A nanobody against SufE from Cytophagales

How should a binder meet a surface where acidic, basic and hydrophobic side chains lie side by side? That was the problem posed by a largely helical site on SufE, a protein from Cytophagales associated with Fe-S metabolism.

The target sequence: MTINETQDEIIEEFDLFDDQLDKTQYIIDLGKKLPPRPESFHTDDKLIQGCQSKVWLDSELQGDTVHFEADAEPTAQISRGLVSLLIRVLSDQKADAVANADLYFIDRIGLSNLVTSRRAGGMASMIQRMKTFAKNSLLSDA

The starting nanobody: QVQLQESGGGLVQAGGSLRLSCAASGSTDGVIRAGWYRQAPGKQREFVAISVGDKTKYAGSVKGRFTISRDNAKNTVYLQMNSLEPEDTAVYYCNVRDFNGRYWGQGTQVTVSA

Predicted structure:
Amino acid sequence: MTINETQDEIIEEFDLFDDQLDKTQYIIDLGKKLPPRPESFHTDDKLIQGCQSKVWLDSELQGDTVHFEADAEPTAQISRGLVSLLIRVLSDQKADAVANADLYFIDRIGLSNLVTSRRAGGMASMIQRMKTFAKNSLLSDA
Amino acid sequence: QVQLQESGGGLVQAGGSLRLSCAASGSTDGVIRAGWYRQAPGKQREFVAISVGDKTKYAGSVKGRFTISRDNAKNTVYLQMNSLEPEDTAVYYCNVRDFNGRYWGQGTQVTVSA
């Protein structure tokens, strides 16, 4: 599936929920489905700067596609949900597509009304990390 | 990787019922959405039903007649089809979404005779 097709799927899913509380709970529920990682995954080089809660992101180039995996500390329910949405959209996509992605689903689901400005800033840091990895992969001609 | 196997299709007279099953092989941990789609000869694949969390959605043409359900213990998705009409004749495909991707079954033929 393309990045845009996945974003449209997410928009459709959020439209099934009637109010902000239900949509916020759905973000939390998505985070619960993110597989937990062993302690060996929780290294400082994977830790995302700019997130108040601890979120770890691993990025890997696999041929011409980028693969993302993540974990979050147990109390970071919203952040876990946010990174799970980004992985769903961006993982296993061509590096060029990731680098140039327009993440319009964020506005369409009304994310600014669902999470605090601090959580939105953390999500922006996650996006920047993923896009920067994709851009660097293109420059190295991996 | 999840592999999906549909069953329960067949030939039925109009007004009859069928229950489709979609059994998942491999892990279904992290399944986000499950759905049914259908394709009649010469037509594009069309949406029938989805299940997301505790929410469901149906195509207008099947609402009230079809019911999607899931049995997580058996890793199986169902489509109960009641009051079948000749227009319901199609190959029915099950679809599952997790974090790794979207997976399709091979399809099961449903034929509704007048």

Nothing here was measured: a model predicted the structures, and each outcome came from comparing how it rated their interfaces. Numbering ran sequentially along each chain, without an antibody scheme.

At the outset, the nanobody's R33, K57, R97 and R102 formed salt bridges with an acidic stretch of the target, E9, E12 and E13. Its V52 and K55 lay against target L16 and F17, its I32 against L30 and K33, and its F99 against L34, P35 and S84. Each mutant was built from and compared with the best design so far, the parent.

1. R102E, in CDR3, left the predicted chance of binding about the same. Arginine had touched target M1 and paired with E9, whereas glutamate put a negative charge beside E9. That salt bridge was apparently dispensable, but with nothing gained, R102 stayed.

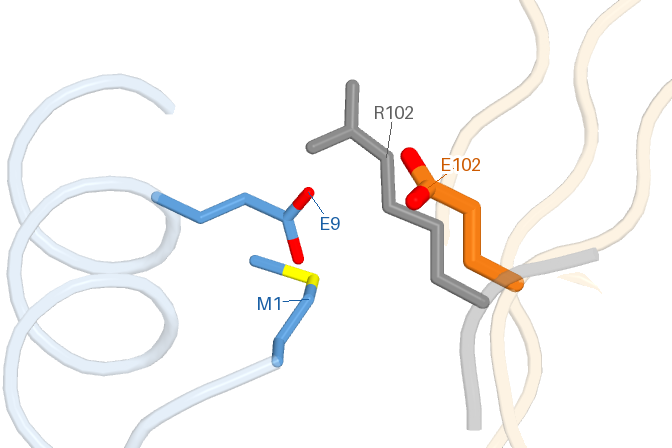
R102E beside target M1 and E9, with the old side chain gray, the new one orange and target residues blue. Throughout, dashed lines are the polar contacts of just the one model drawn; the text counts only contacts that most of the models share.

2. F99I, also in CDR3, made the nanobody more likely to bind, by the model. Phenylalanine had rested on target L34, P35 and S84, while isoleucine kept S84 and traded the others for I87 and R88. The branched side chain probably fitted better against this helix, and the mutant became the parent.

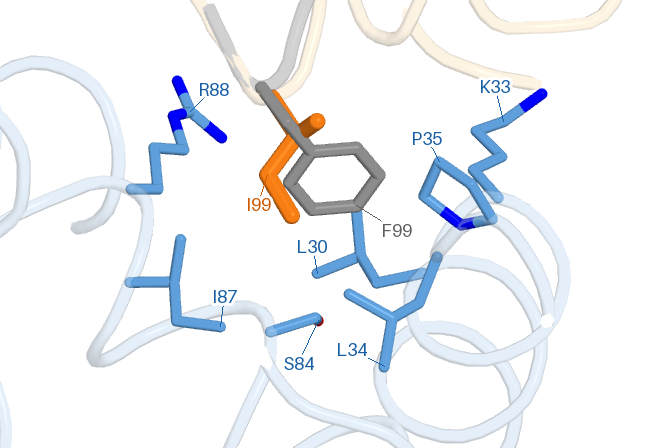
F99I among target L34, P35, S84, I87 and R88.

3. With R97K, in CDR3, predicted binding became far less likely. Arginine had packed against target E9 and formed a salt bridge with it, despite the nearby positive charge of R88. Lysine lost E9 yet remained against R88, which suggested repulsion with nothing to offset it.

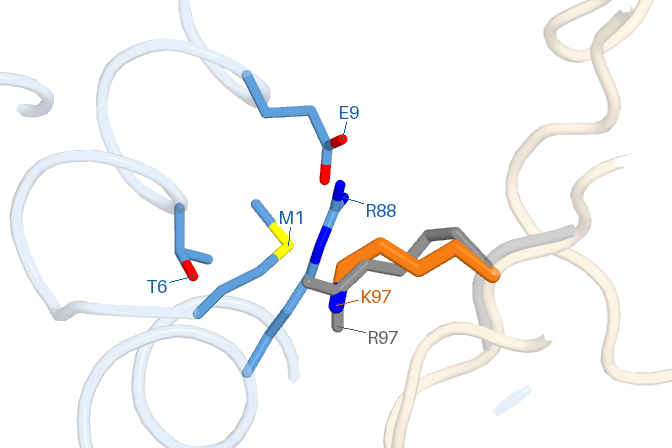
R97K near target E9 and R88.

4. I99T was far less likely to bind, by the model. Of isoleucine's target partners, S84, I87 and R88, threonine retained only I87. Nanobody I32 gained contact with target K33, but V31 lost its backbone hydrogen bond there. Although also branched, threonine was perhaps too small and polar.

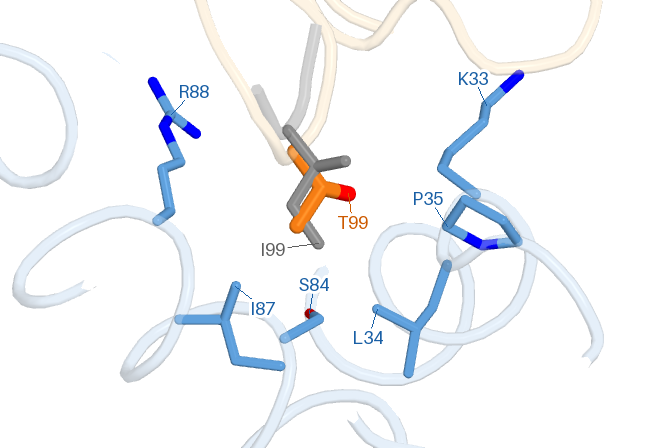
I99T beside target S84, I87 and R88.

5. R33K, in CDR1, lowered the modelled likelihood of binding. Arginine had bridged to target E12 and E13. Lysine paired with E9 and E13 instead, and nanobody R102 lost its own bridge to E9. Arginine's broad guanidinium group may have spanned this acidic cluster better than a single amine could.

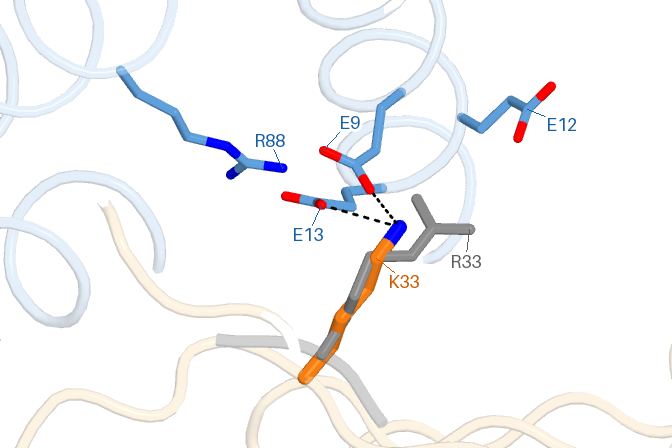
R33K among target E9, E12, E13 and R88.

6. The model judged I99A far less likely to bind. Alanine gave up the packing on target S84, I87 and R88 and merely grazed K33 and P35, while nanobody I32 lost contact with R88. A methyl group seemed too short to reach the helix.

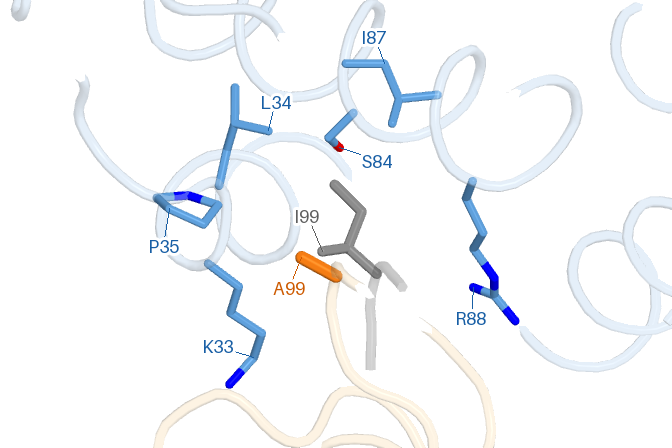
I99A with target K33, P35, S84, I87 and R88.

7. V52P, in CDR2, sharply reduced the predicted chance of binding. Valine had nestled among target E13, L16, F17 and Y26, and proline kept only L16 and Y26. Nanobody I32 picked up target K33, but V31 lost its backbone hydrogen bond to K33, and R33 its bridge to E12. Proline's rigid ring may have changed how the whole nanobody sat.

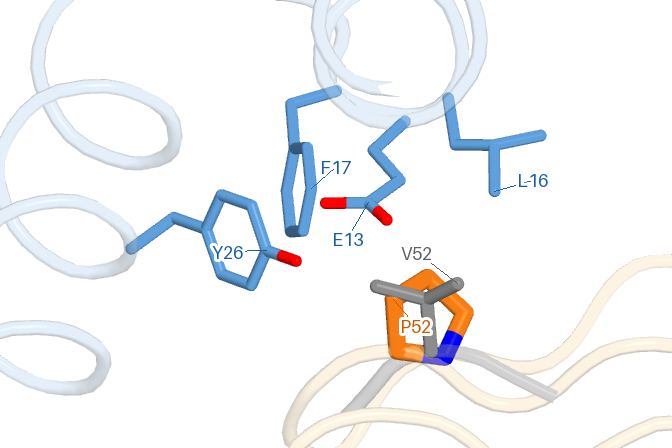
V52P among target E13, L16, F17 and Y26.

8. K57H, in CDR2, was less likely to bind, according to the model. Both side chains lay against target L16, but only lysine formed a salt bridge with E12. Histidine, shorter and mostly uncharged at neutral pH, presumably could not replace that attraction.

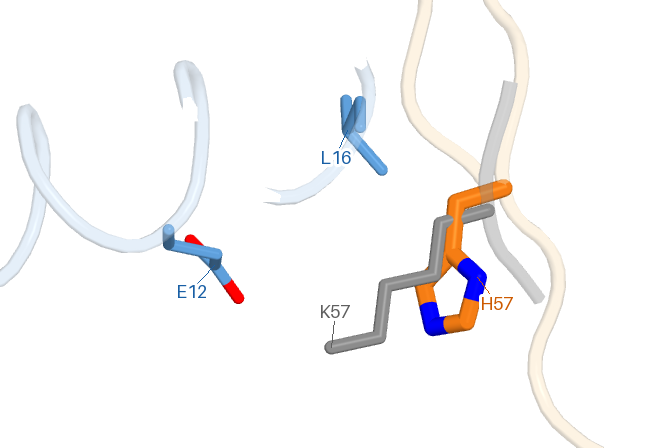
K57H beside target E12 and L16.

9. For V52Y, binding was predicted to be far less likely. The model could not place this mutant reliably, so its contacts were unknown. A plausible reading was that tyrosine was too bulky for valine's space among target E13, L16, F17 and Y26.

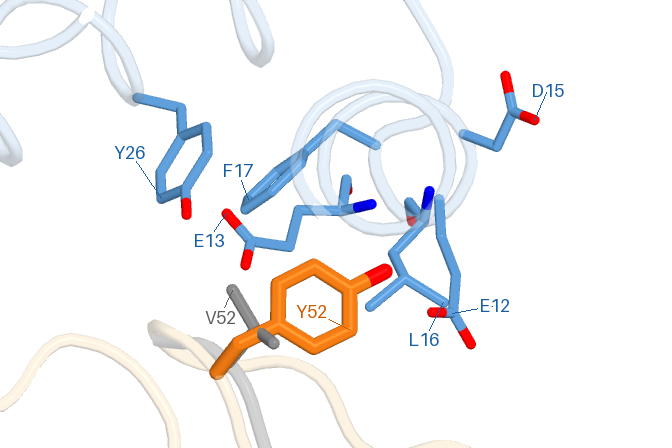
V52Y laid onto the parent's pose, near target E13, L16, F17 and Y26.

10. D29E, in CDR1, was about as likely to bind as the parent, by the model. Aspartate had made a backbone hydrogen bond with target K33, while the longer glutamate found no lasting partner. That bond appeared to contribute little, and D29 was retained.

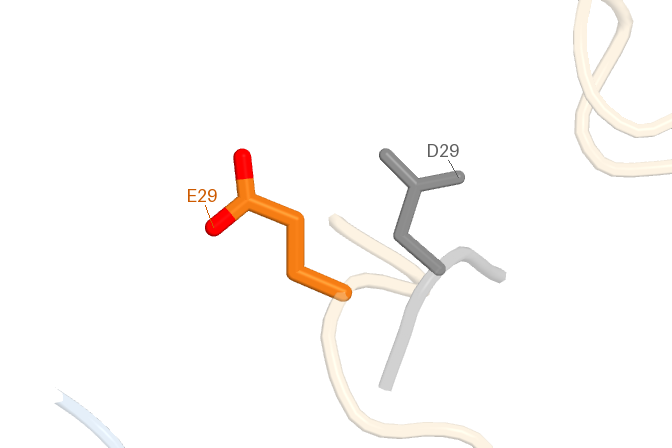
D29E, with no target residue close enough to be drawn.

11. I99D made binding far less likely in the prediction. No dependable arrangement of the complex emerged. Isoleucine had covered target S84, I87 and R88, and burying a carboxylate there would probably have been costly, even with an arginine nearby.

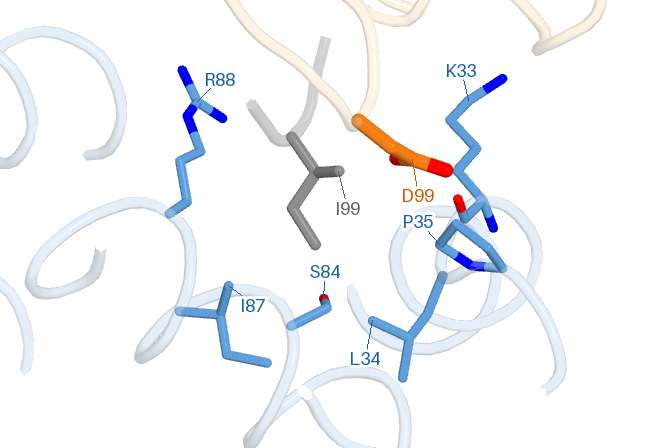
I99D laid onto the parent's pose, near target S84, I87 and R88.

12. After I32E, in CDR1, the modelled chance of binding fell steeply. Isoleucine had leaned on target L30 and R88, but the mutant's placement was too uncertain to assign contacts. A charged group likely made a poor substitute for nonpolar packing against the leucine.

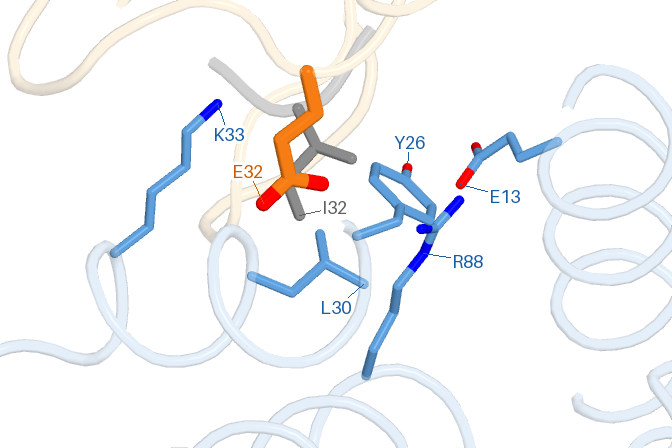
I32E with target Y26, L30, K33 and R88.

13. V52G came out far less likely to bind, by the model, which settled on no convincing complex. Glycine removed the side chain that had met target E13, L16, F17 and Y26. It may also have made CDR2 too flexible.

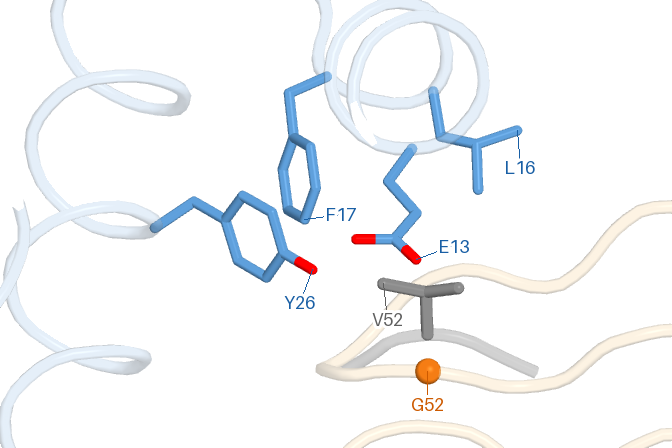
V52G laid onto the parent's pose, near target E13, L16, F17 and Y26.

14. R97N made little difference to the predicted likelihood of binding, so R97 remained. Asparagine replaced the salt bridge to target E9 with a hydrogen bond, and shed both the packing and the charge conflict with R88. Set beside R97K, this suggested that a link to E9 mattered more than positive charge.

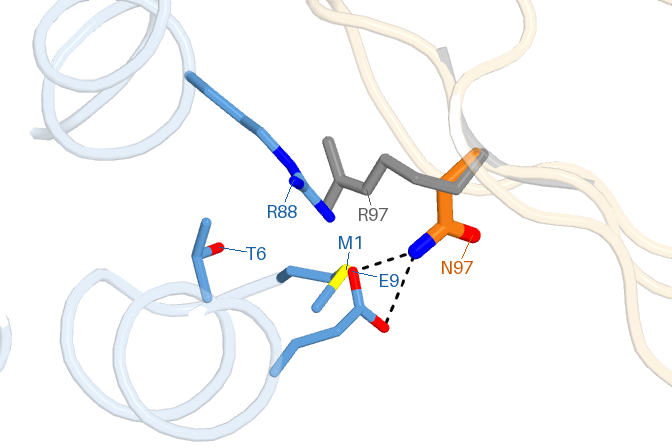
R97N near target E9 and R88.

15. By the model, I99H was far less likely to bind. Where isoleucine had sat firmly on target S84, I87 and R88, histidine only brushed K33, P35 and R88. Its flat, polar ring seemed a poor match for a patch that had accepted phenylalanine and preferred isoleucine.

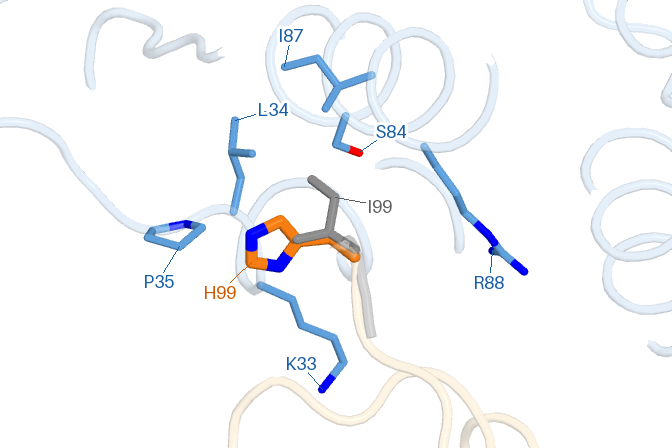
I99H with target K33, P35, S84, I87 and R88.

16. I32L left the nanobody less likely to bind in the model. Leucine kept target L30 and R88 and added K33, but nanobody V31 lost its backbone hydrogen bond to K33. Moving the side chain's branch point may have nudged the loop, although the contacts alone did not settle the cause.

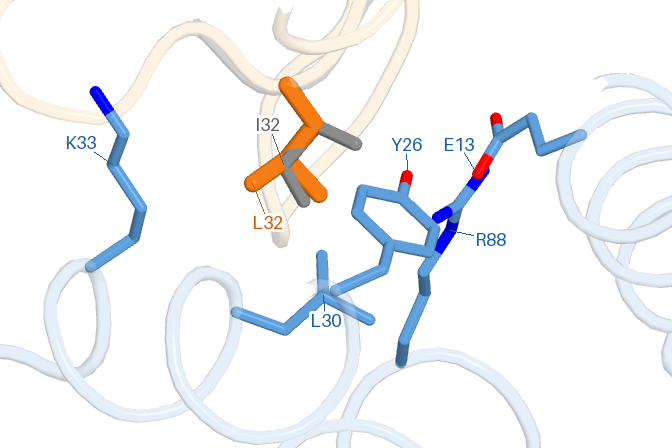
I32L beside target L30, K33 and R88.

17. N100Y, in CDR3, raised the predicted likelihood of binding. Asparagine had made no consistent contact, whereas tyrosine lay against target H67, I87 and S91 and hydrogen bonded to the backbone of F68. Nanobody I32 also gained contact with target K33. Tyrosine probably helped by offering both a ring for packing and a polar tip, and the mutation was kept.

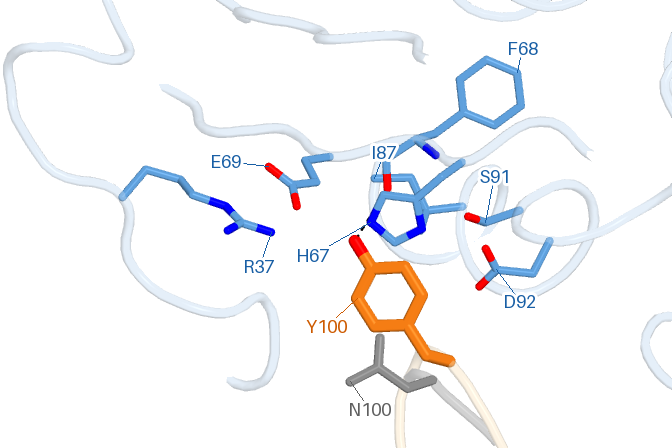
N100Y among target H67, F68, I87 and S91.

The best design carried F99I and N100Y. By the model, it was far more likely to bind than the starting nanobody, and its interface was predicted with confidence.

Its sequence: QVQLQESGGGLVQAGGSLRLSCAASGSTDGVIRAGWYRQAPGKQREFVAISVGDKTKYAGSVKGRFTISRDNAKNTVYLQMNSLEPEDTAVYYCNVRDIYGRYWGQGTQVTVSA

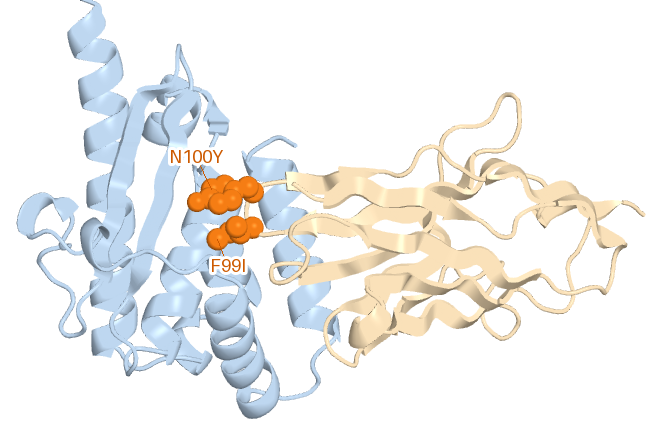
The final complex, with the target pale blue, the nanobody pale orange and the side chains changed by F99I and N100Y as orange spheres.

So what did this target want from a binder? The predictions favored closely fitted hydrophobic side chains at three nanobody positions: isoleucine at 32 against target L30, valine at 52 among L16, F17 and Y26, and isoleucine at 99 against S84, I87 and R88. Tyrosine at 100 extended that surface to the target strand bearing H67 and F68.

For the target's acidic helix, they favored arginine at nanobody position 33, lysine at 57, and a residue at 97 able to engage target E9, either arginine or asparagine. Positions 29 and 102 each tolerated glutamate.

What they disfavored were small, polar or charged residues at 99, an acid at 32, and glycine, proline or a bulky ring at 52. Even swaps that looked conservative, arginine to lysine at 33 or 97 and isoleucine to leucine at 32, were predicted to make binding less likely.